A minibinder against a LuxR-family transcriptional regulator

The starting design was a 94-residue minibinder that laid its first two helices against a mostly helical surface of its target, a LuxR-family transcriptional regulator from Alteromonadales. All structures and binding outcomes here came from a structure prediction model, and none was measured in an experiment.

Target sequence: MKDKNKLIKLLDIADTCIRANSNSDSISNILAKTNELLPFQAATIAIDTKIDFALTEKQQIFTQNLSEEWQEIYFQRKFFNQDPILNAISNTTSAVDWRAATSQANYISDDFKQMSKKYVGNDGLSILVKTDAGSTLISLVMSENELGAEHNQLIEYIAPHIHEVFNRQGENIRKSLWKPNLSKRELEVLNWAKEGKSNWDISLILAISERTVKFHFSNIFKKLEVVNRSQSIARAIHFGLVSV

Starting design: MSKEEKEELIYELALILLRLIALIFALNRARRDDDDDEDDFRRDSREFRKFYRMYIELDDDDLDELIRSLKKYERELRRNLRKIKRRRRDDDDD

The two are predicted to dock like this:
């Protein structure tokens, strides 16, 4: 990879990362430029606030051209528990070739083999980037003809810069990856509280006791990690759980 | 200088530039306790772009000088990063 034109494209990707915001348009632009230099059929970026990466449903996952069916099946059937790529990336800072990781696996279920082959195929590269700010897993679905030593080198050069896009704004983005799971009833209580209704008013509106309203606020405070009603409303608006 | 040696130096320059960007991000993370984080990041980004422009416009006569300048700047950023980390360690001990 000593072609100056390729090196300019690589540096353009890195420069784009230094100027990027972590919104979906900026990430799509970075992935489009990456695809020109390192062609891929689909991409996944999974972000974790912890250095010990563990793929869960709580992570922010950006995808390009990846089947929603595959994503649903992967998490529903908990394929992250047996995925040989996730095991391999935990043991290296280098790019992981999917065929190599799969061939070294002790066990892969027939279900995982069949579904992964159907939706993403056997060919791809993954890399886990870790810093004190967290970790980022980047996976590229590729064709057999698009894999080689140069491709490993390219993803290893690009990945740290993509990781830093989320780190530069990381406190805001990584905080937004933590998304509280409020129940339907808790959301109803918060929406009326946002409109200035008292606990008594809310109890009448929802046809529940005032004691039950207080119970819901206690759970809301715990889930949102706040200590009062005003903070709970502000944080819920921040996370987009209730409208302004 | 041979064509192969020139190509190797051009490759090395690109790697230094990539390391500079990584250092700029690391400095930005280390400075987050400081009110001037965004100004410092913007300044470092401008300095990187000056070198990036020089790389794009590169001719044969500038290779050794550009390498020297980039290595000097890389050392400066690494010194600044170590200085910030030492200062934070001293604050924690007090």
């Amino acid at each position: 990879m000593k072609d100056k034109n390729k090196l300019i494209k690589l540096l353009d990707i890195a420069d784009t990362c230094i100027r990027a915001n972590s919104n979906s348009d900026s990430i799509s632009n970075i992935l489009a430029k990456t695809n020109e230099l390192l062609p891929f059929q689909a991409a996944t970026i999974a972000i974790d606030t912890k250095i010990d990466f563990a793929l869960t449903e709580k992570q922010q996952i950006f995808t390009q051209n990846l089947s929603e069916e595959w994503q649903e099946i992967y998490f529903q059937r908990k394929f992250f528990n047996q995925d040989p790529i996730l095991n391999a990336i935990s043991n290296t800072t280098s790019a992981v070739d999917w065929r190599a990781a799969t061939s070294q696996a002790n066990y892969i279920s027939d279900d995982f083999k069949q579904m992964s082959k159907k939706y993403v195929g056997n060919d791809g590269l993954s890399i886990l980037v870790k810093t004190d700010a967290g970790s980022t897993l980047i996976s590229l679905v590729m064709s057999e003809n698009e894999l080689g030593a140069e491709h490993n080198q390219l993803i290893e050069y690009i990945a740290p810069h993509i990781h830093e896009v989320f780190n530069r704004q990381g406190e805001n983005i990584r905080k937004s990856l933590w998304k509280p799971n409020l129940s339907k009833r808790e959301l109803e209580v918060l929406n009326w509280a946002k409109e200035g209704k008292s606990n008594w008013d809310i109890s009448l509106i929802l046809a529940i006791s005032e004691r039950t309203v207080k119970f819901h606020f206690s759970n809301i405070f715990k889930k949102l990690e706040v200590v009062n009603r005003s903070q709970s409303i502000a944080r819920a608006i921040h996370f987009g759980l209730v409208s302004v | 200088m041979s064509k192969e040696e020139k190509e190797e130096l051009i490759y090395e320059l690109a790697l230094i530039l990539l390391r500079l960007i990584a250092l700029i991000f690391a400095l930005n993370r280390a400075r987050r306790d400081d009110d001037d984080d965004e100004d410092d990041f913007r300044r470092d980004s401008r300095e990187f772009r000056k070198f990036y422009r020089m790389y794009i416009e590169l001719d044969d006569d500038d290779l050794d000088e550009l390498i020297r300048s980039l290595k000097k700047y890389e050392r400066e950023l690494r010194r600044n990063l170590r200085k910030i980390k030492r200062r934070r360690r001293d604050d924690d001990d007090d």

The binder's first helix ran from target Lys2 and Leu7, past Leu11 and Ile18, to Glu164 and Arg168. Its second helix lay alongside, covering target Leu11, Asp15 and Ile18. Each trial mutated the parent sequence, meaning the best design up to that point.

1. Binder Arg29 to His was paired with Ile56 to Glu. Arg29 had packed against target Thr131 and formed salt bridges with Asp132 and Glu164, while Ile56 only grazed target Lys4. The variant was far less likely to bind, by the model, and was dropped. No reliable pose emerged. Shorter, mostly neutral histidine probably could not replace the salt bridges, though Glu56 may also have contributed.

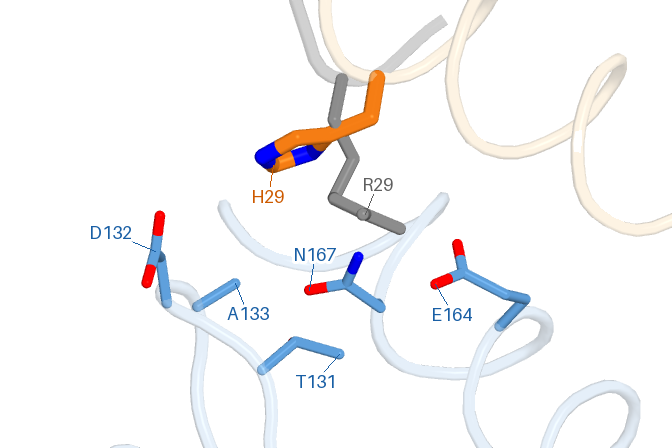
Arg29 to His near target Thr131, Asp132 and Glu164, with the old side chain gray, the new one orange and target residues blue. The close-ups each come from a single predicted structure, whose polar contacts are dashed; some don't hold up in repeat predictions, and the text doesn't count them.

2. Binder Tyr11 to Arg came with Leu17 to Val. Tyr11 had rested on target Met1, Lys2 and Leu7 and hydrogen-bonded to Gln153 and Tyr157; Leu17 had touched target Leu11. Predicted binding was much weaker, so the parent sequence stayed. The model could not place the binder confidently. Either a positive charge near target Lys2 or reduced hydrophobic packing could have been responsible.

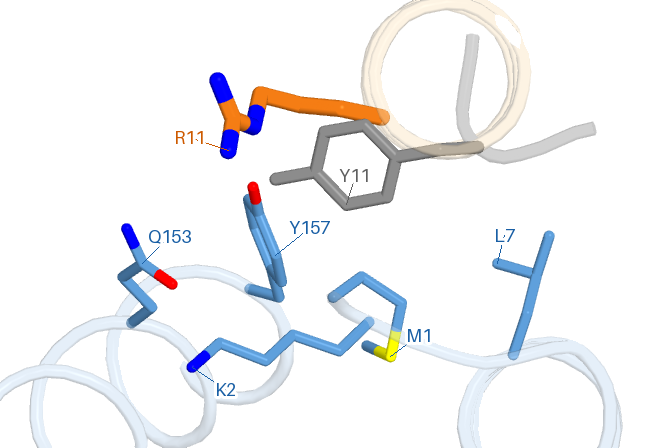
Tyr11 to Arg near target Met1, Lys2, Leu7, Gln153 and Tyr157.

3. Binder Phe25 to Ile replaced a ring lying against target Ile18, Glu164 and Arg168. The model rated this variant less likely to bind, and it was set aside. Its pose was uncertain, but a shorter, branched side chain presumably could not span the same surface.

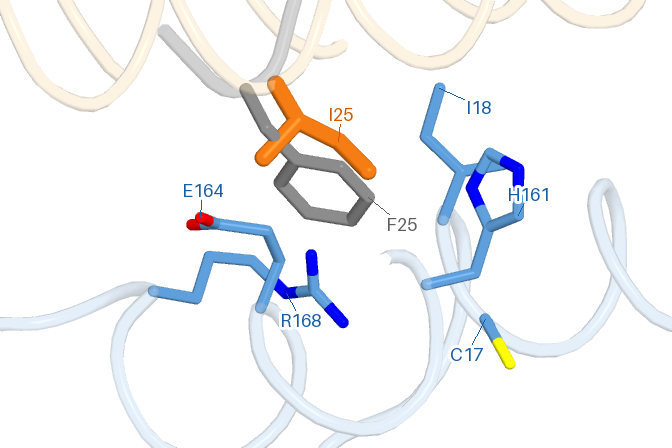
Phe25 to Ile near target Ile18, Glu164 and Arg168.

4. Binder Leu18 to Ile was combined with Tyr52 to Lys. Leu18 had nestled among target Leu10, Leu11, Tyr157 and His161, and Tyr52 had leaned on target Leu11. The pair was predicted to bind more weakly and was not kept. Lys52 made salt bridges with target Asp12 and Asp15, but Ile18 reached only Leu10, and binder Tyr11 lost its hydrogen bond to target Tyr157. The poorer packing at position 18 seemed the likelier cause.

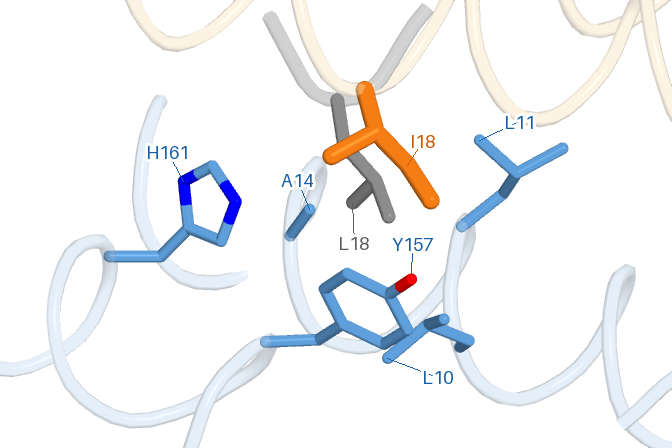
Leu18 to Ile near target Leu10, Leu11, Tyr157 and His161.

5. Binder Leu18 to Thr altered the same contact with target Leu10, Leu11, Tyr157 and His161. By the model, binding became far less likely, and the parent sequence stood. No trustworthy pose was found. Threonine branches close to the backbone, as isoleucine does, and is also smaller and polar, so it probably filled this hydrophobic hollow poorly.

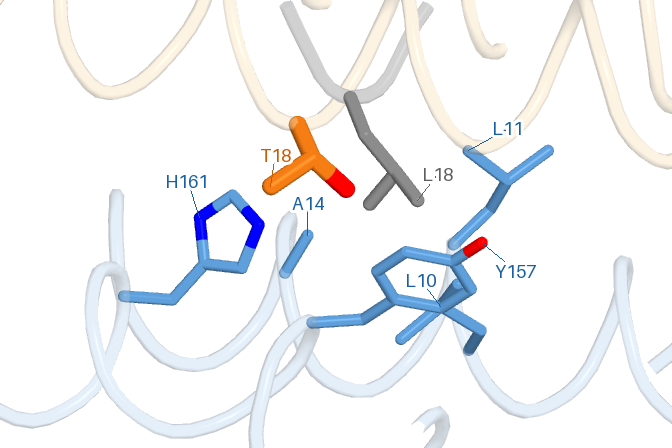
Leu18 to Thr near target Leu10, Leu11, Tyr157 and His161.

6. Binder Tyr52 to Lys was made alone, replacing the ring on target Leu11. This variant was predicted to bind more tightly and became the parent sequence. Lys52 formed salt bridges with target Asp12 and Asp15, while binder Tyr55 and Ile56 gained packing on target Lys4 and Ile8, respectively. A positive charge apparently suited this acidic patch, which also pointed to Ile18 as the liability in trial 4.

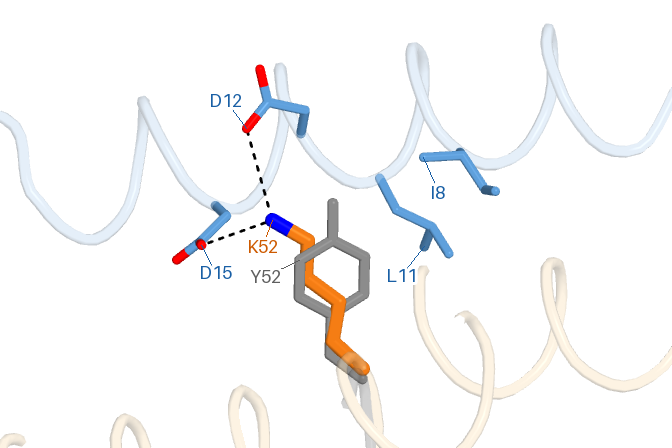
Tyr52 to Lys near target Leu11, Asp12 and Asp15.

7. Binder Tyr11 to Phe accompanied Ala22 to Arg. Tyr11 had lain on target Met1, Lys2 and Leu7, its hydroxyl within reach of Gln153 and Tyr157; Ala22 had just brushed target His161. The model judged binding more likely, and both mutations were carried forward. Phe11 kept the ring's packing without the hydrogen bonds, Arg22 packed on target His161, and binder Leu18 gained a backbone hydrogen bond to that histidine. Arginine's reach may have helped, but neither mutation was tested alone.

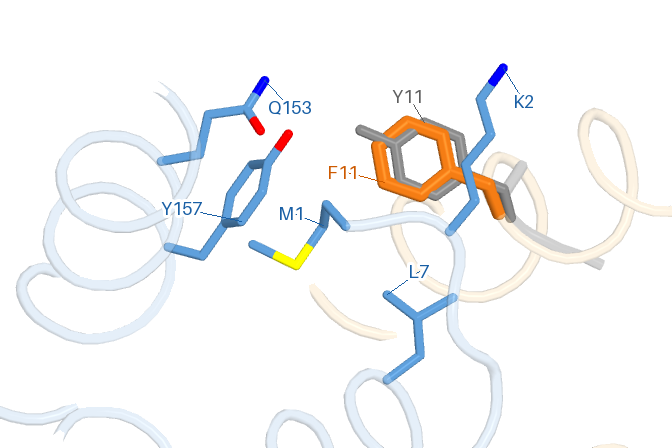
Tyr11 to Phe near target Met1, Lys2, Leu7, Gln153 and Tyr157.

8. Binder Asp33 to Ile was tried with Phe41 to Arg. Asp33, in a loop, had no lasting target contact, whereas Phe41 had packed against target Ile18 and Arg168. The variant was predicted to bind much more weakly and was discarded. Both new residues merely skimmed target Gln169, and salt bridges from binder Glu38 to target Arg168 and binder Arg49 to target Asp15 disappeared. Trading a ring for a positive charge beside target Arg168 was a plausible cause, although it was not isolated.

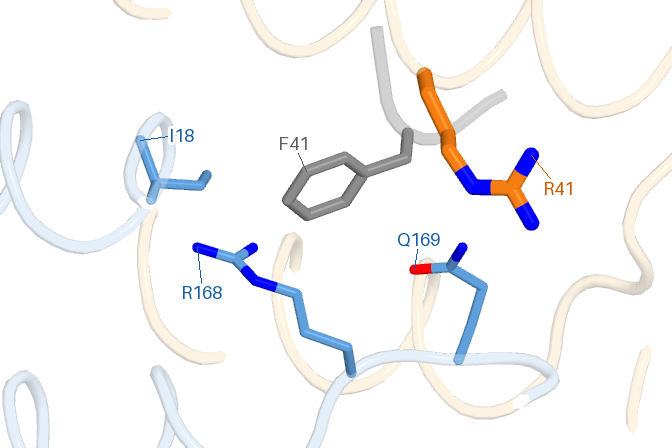
Phe41 to Arg near target Ile18, Arg168 and Gln169.

9. Binder Ile21 to Ser was joined by Leu58 to Met. Ile21 had sat against target Ala14, Ile18 and His161, and Leu58, in a loop, had scarcely reached target Lys4. Tighter binding was predicted, making this the new parent sequence. Ser21 still touched target Ile18 and hydrogen-bonded to His161, while Met58 remained peripheral. Binder Arg22 gained packing on target Pro160, and binder Lys52 on target Leu11, although binder Leu18 lost contact with His161. A smaller residue at position 21 may have let the helices settle, but the credit could not be divided.

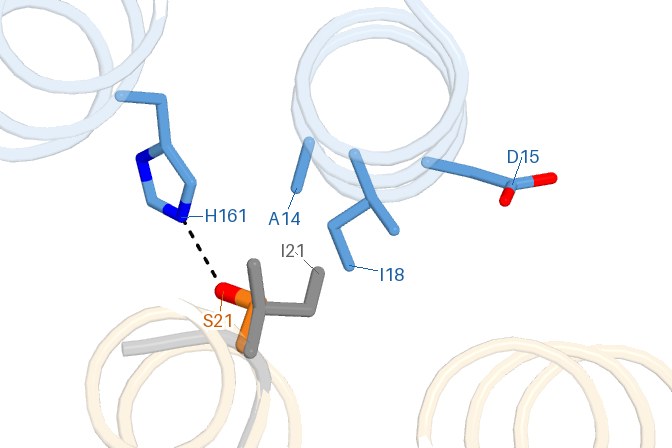
Ile21 to Ser near target Ala14, Ile18 and His161.

10. Binder Asn28 to Trp went in with Phe41 to Tyr. Asn28 had grazed target Arg168 and Gln169, and Phe41 had rested on target Ile18. Predicted binding was about the same, so neither was adopted. Both new rings packed against target Arg168, and Tyr41 hydrogen-bonded to it and to the backbone of target Ile18. Why these added contacts brought no gain was unclear.

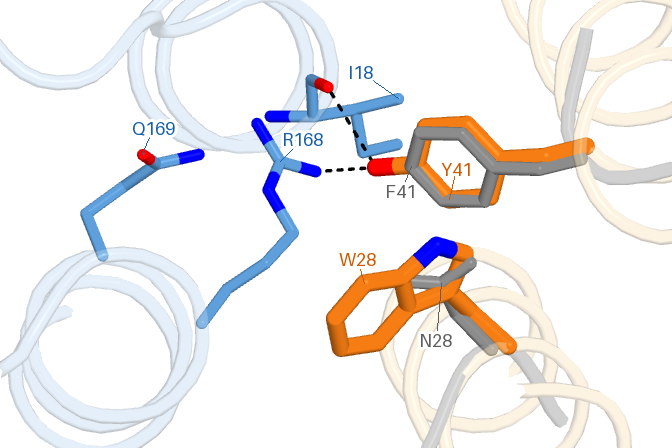
Phe41 to Tyr and Asn28 to Trp near target Ile18, Arg168 and Gln169.

11. Binder Glu7 to Lys reversed a charge on the first helix that had no stable target contact. The variant was about as likely to bind, by the model, and the parent sequence remained. Lys7 did not engage the target either, which probably explained the indifference.

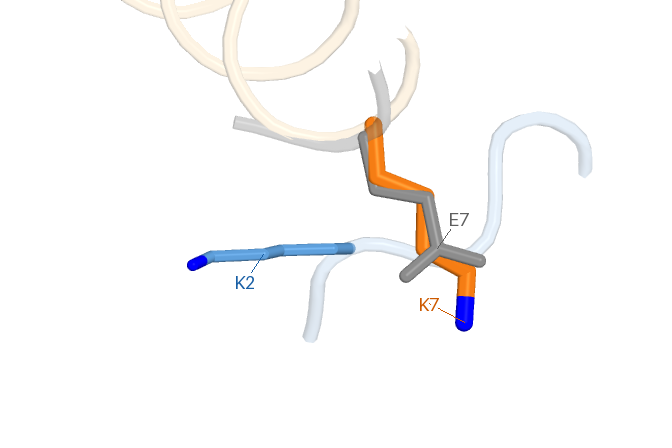
Glu7 to Lys near target Lys2.

12. Binder Asp93 to Asn removed a charge from the third helix, at a position with no steady hold on the target. The binding prediction hardly moved, and the mutation was left behind. Asn93 likewise lay away from the interface.

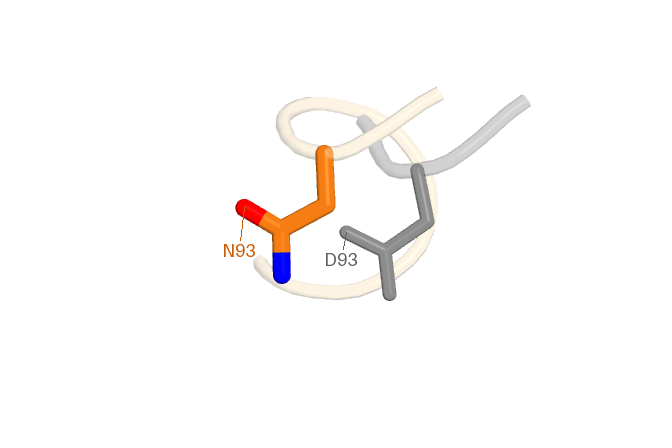
Asp93 to Asn, with no target residue close enough to draw.

13. Binder Glu8 to Met was coupled with Ser21 to Trp. Glu8 had formed a salt bridge with target Lys2, and Ser21 had contacted target Ile18 and His161. The model found binding far less likely, and the pair was rejected. No confident placement resulted. Tryptophan was probably too bulky for this site, though the lost salt bridge could also have mattered.

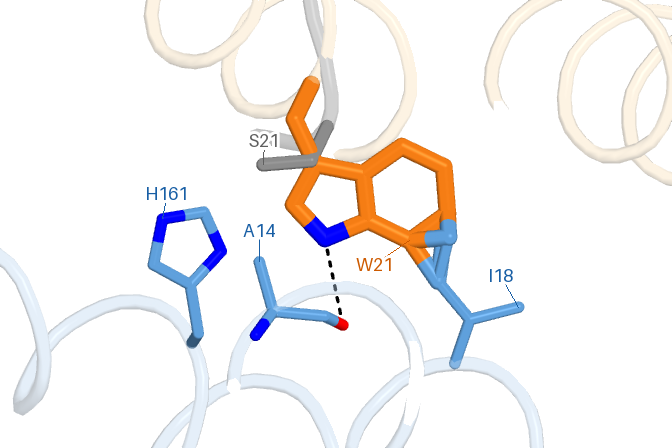
Ser21 to Trp near target Ala14, Ile18 and His161.

14. Binder Ile56 to Met changed a side chain resting on target Ile8. Predicted affinity stayed roughly level, and Ile56 was retained. Met56 touched the same residue, suggesting that either hydrophobic shape served.

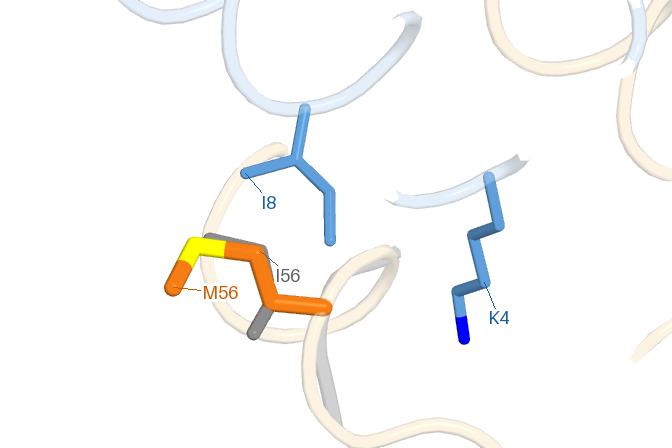
Ile56 to Met near target Lys4 and Ile8.

15. Binder Tyr55 to Phe took the hydroxyl off a residue that packed on target Lys4, Ile8 and Leu11 and made a backbone hydrogen bond to Lys4. The model saw little difference in binding, and the parent sequence was kept. Phe55 preserved those contacts and also touched target Leu7, so the hydroxyl appeared dispensable.

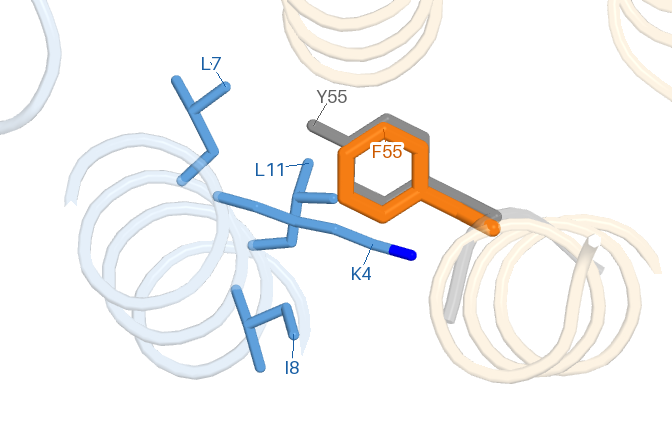
Tyr55 to Phe near target Lys4, Leu7, Ile8 and Leu11.

16. Binder Ser21 to Ala changed the residue that touched target Ile18 and hydrogen-bonded to His161. The variant was predicted to bind about as tightly and was not taken up. Ala21 kept the packing but not the hydrogen bond, and binder Leu18 regained contact with target His161. Small size therefore seemed more important here than the hydroxyl.

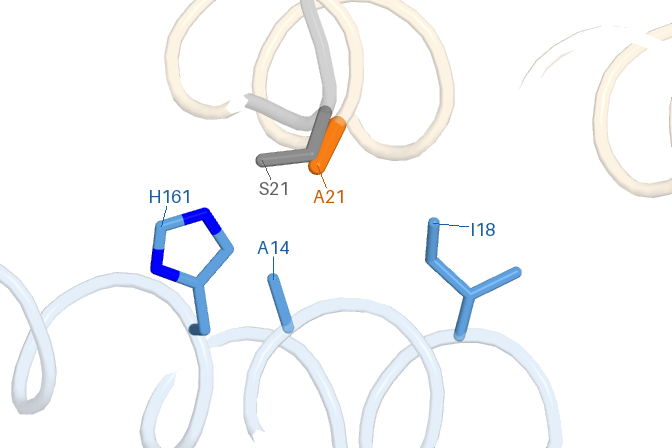
Ser21 to Ala near target Ala14, Ile18 and His161.

The best design overall came from trial 9 and carried Tyr11 to Phe, Ile21 to Ser, Ala22 to Arg, Tyr52 to Lys and Leu58 to Met. By the model, it was far more likely to bind than the starting design, and its interface was confidently predicted.

Final design: MSKEEKEELIFELALILLRLSRLIFALNRARRDDDDDEDDFRRDSREFRKFKRMYIEMDDDDLDELIRSLKKYERELRRNLRKIKRRRRDDDDD

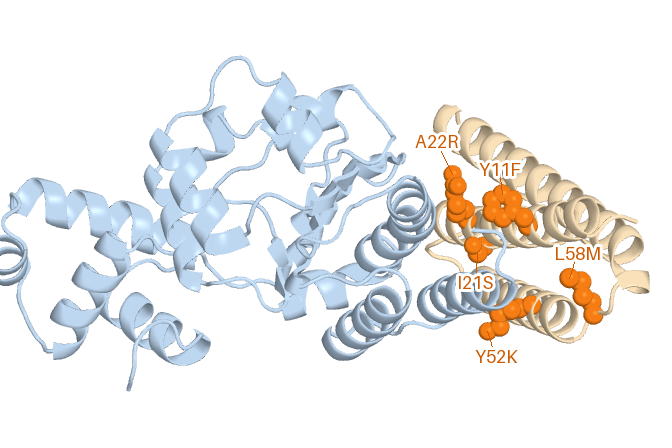
The final complex, with the target pale blue, the binder pale orange and side chains that differed from the start as orange spheres.

The predictions favored a hydrophobic core flanked by matched charges. On the binder, that meant Leu18 against target Leu10, Leu11 and Tyr157, Phe25 across target Ile18 and Arg168, and Lys52 beside target Asp12 and Asp15. Phenylalanine or tyrosine served at binder positions 11, 41 and 55, and isoleucine or methionine at 56. With less certainty, since mutations came in pairs, the model favored serine or alanine at 21, Arg22 over target Pro160 and His161, and keeping Arg29 against target Asp132 and Glu164.

The predictions argued against isoleucine or threonine at binder position 18 and isoleucine at 25. Arginine at 11 or 41 and tryptophan at 21 were also suspect, though each was tested only alongside another mutation.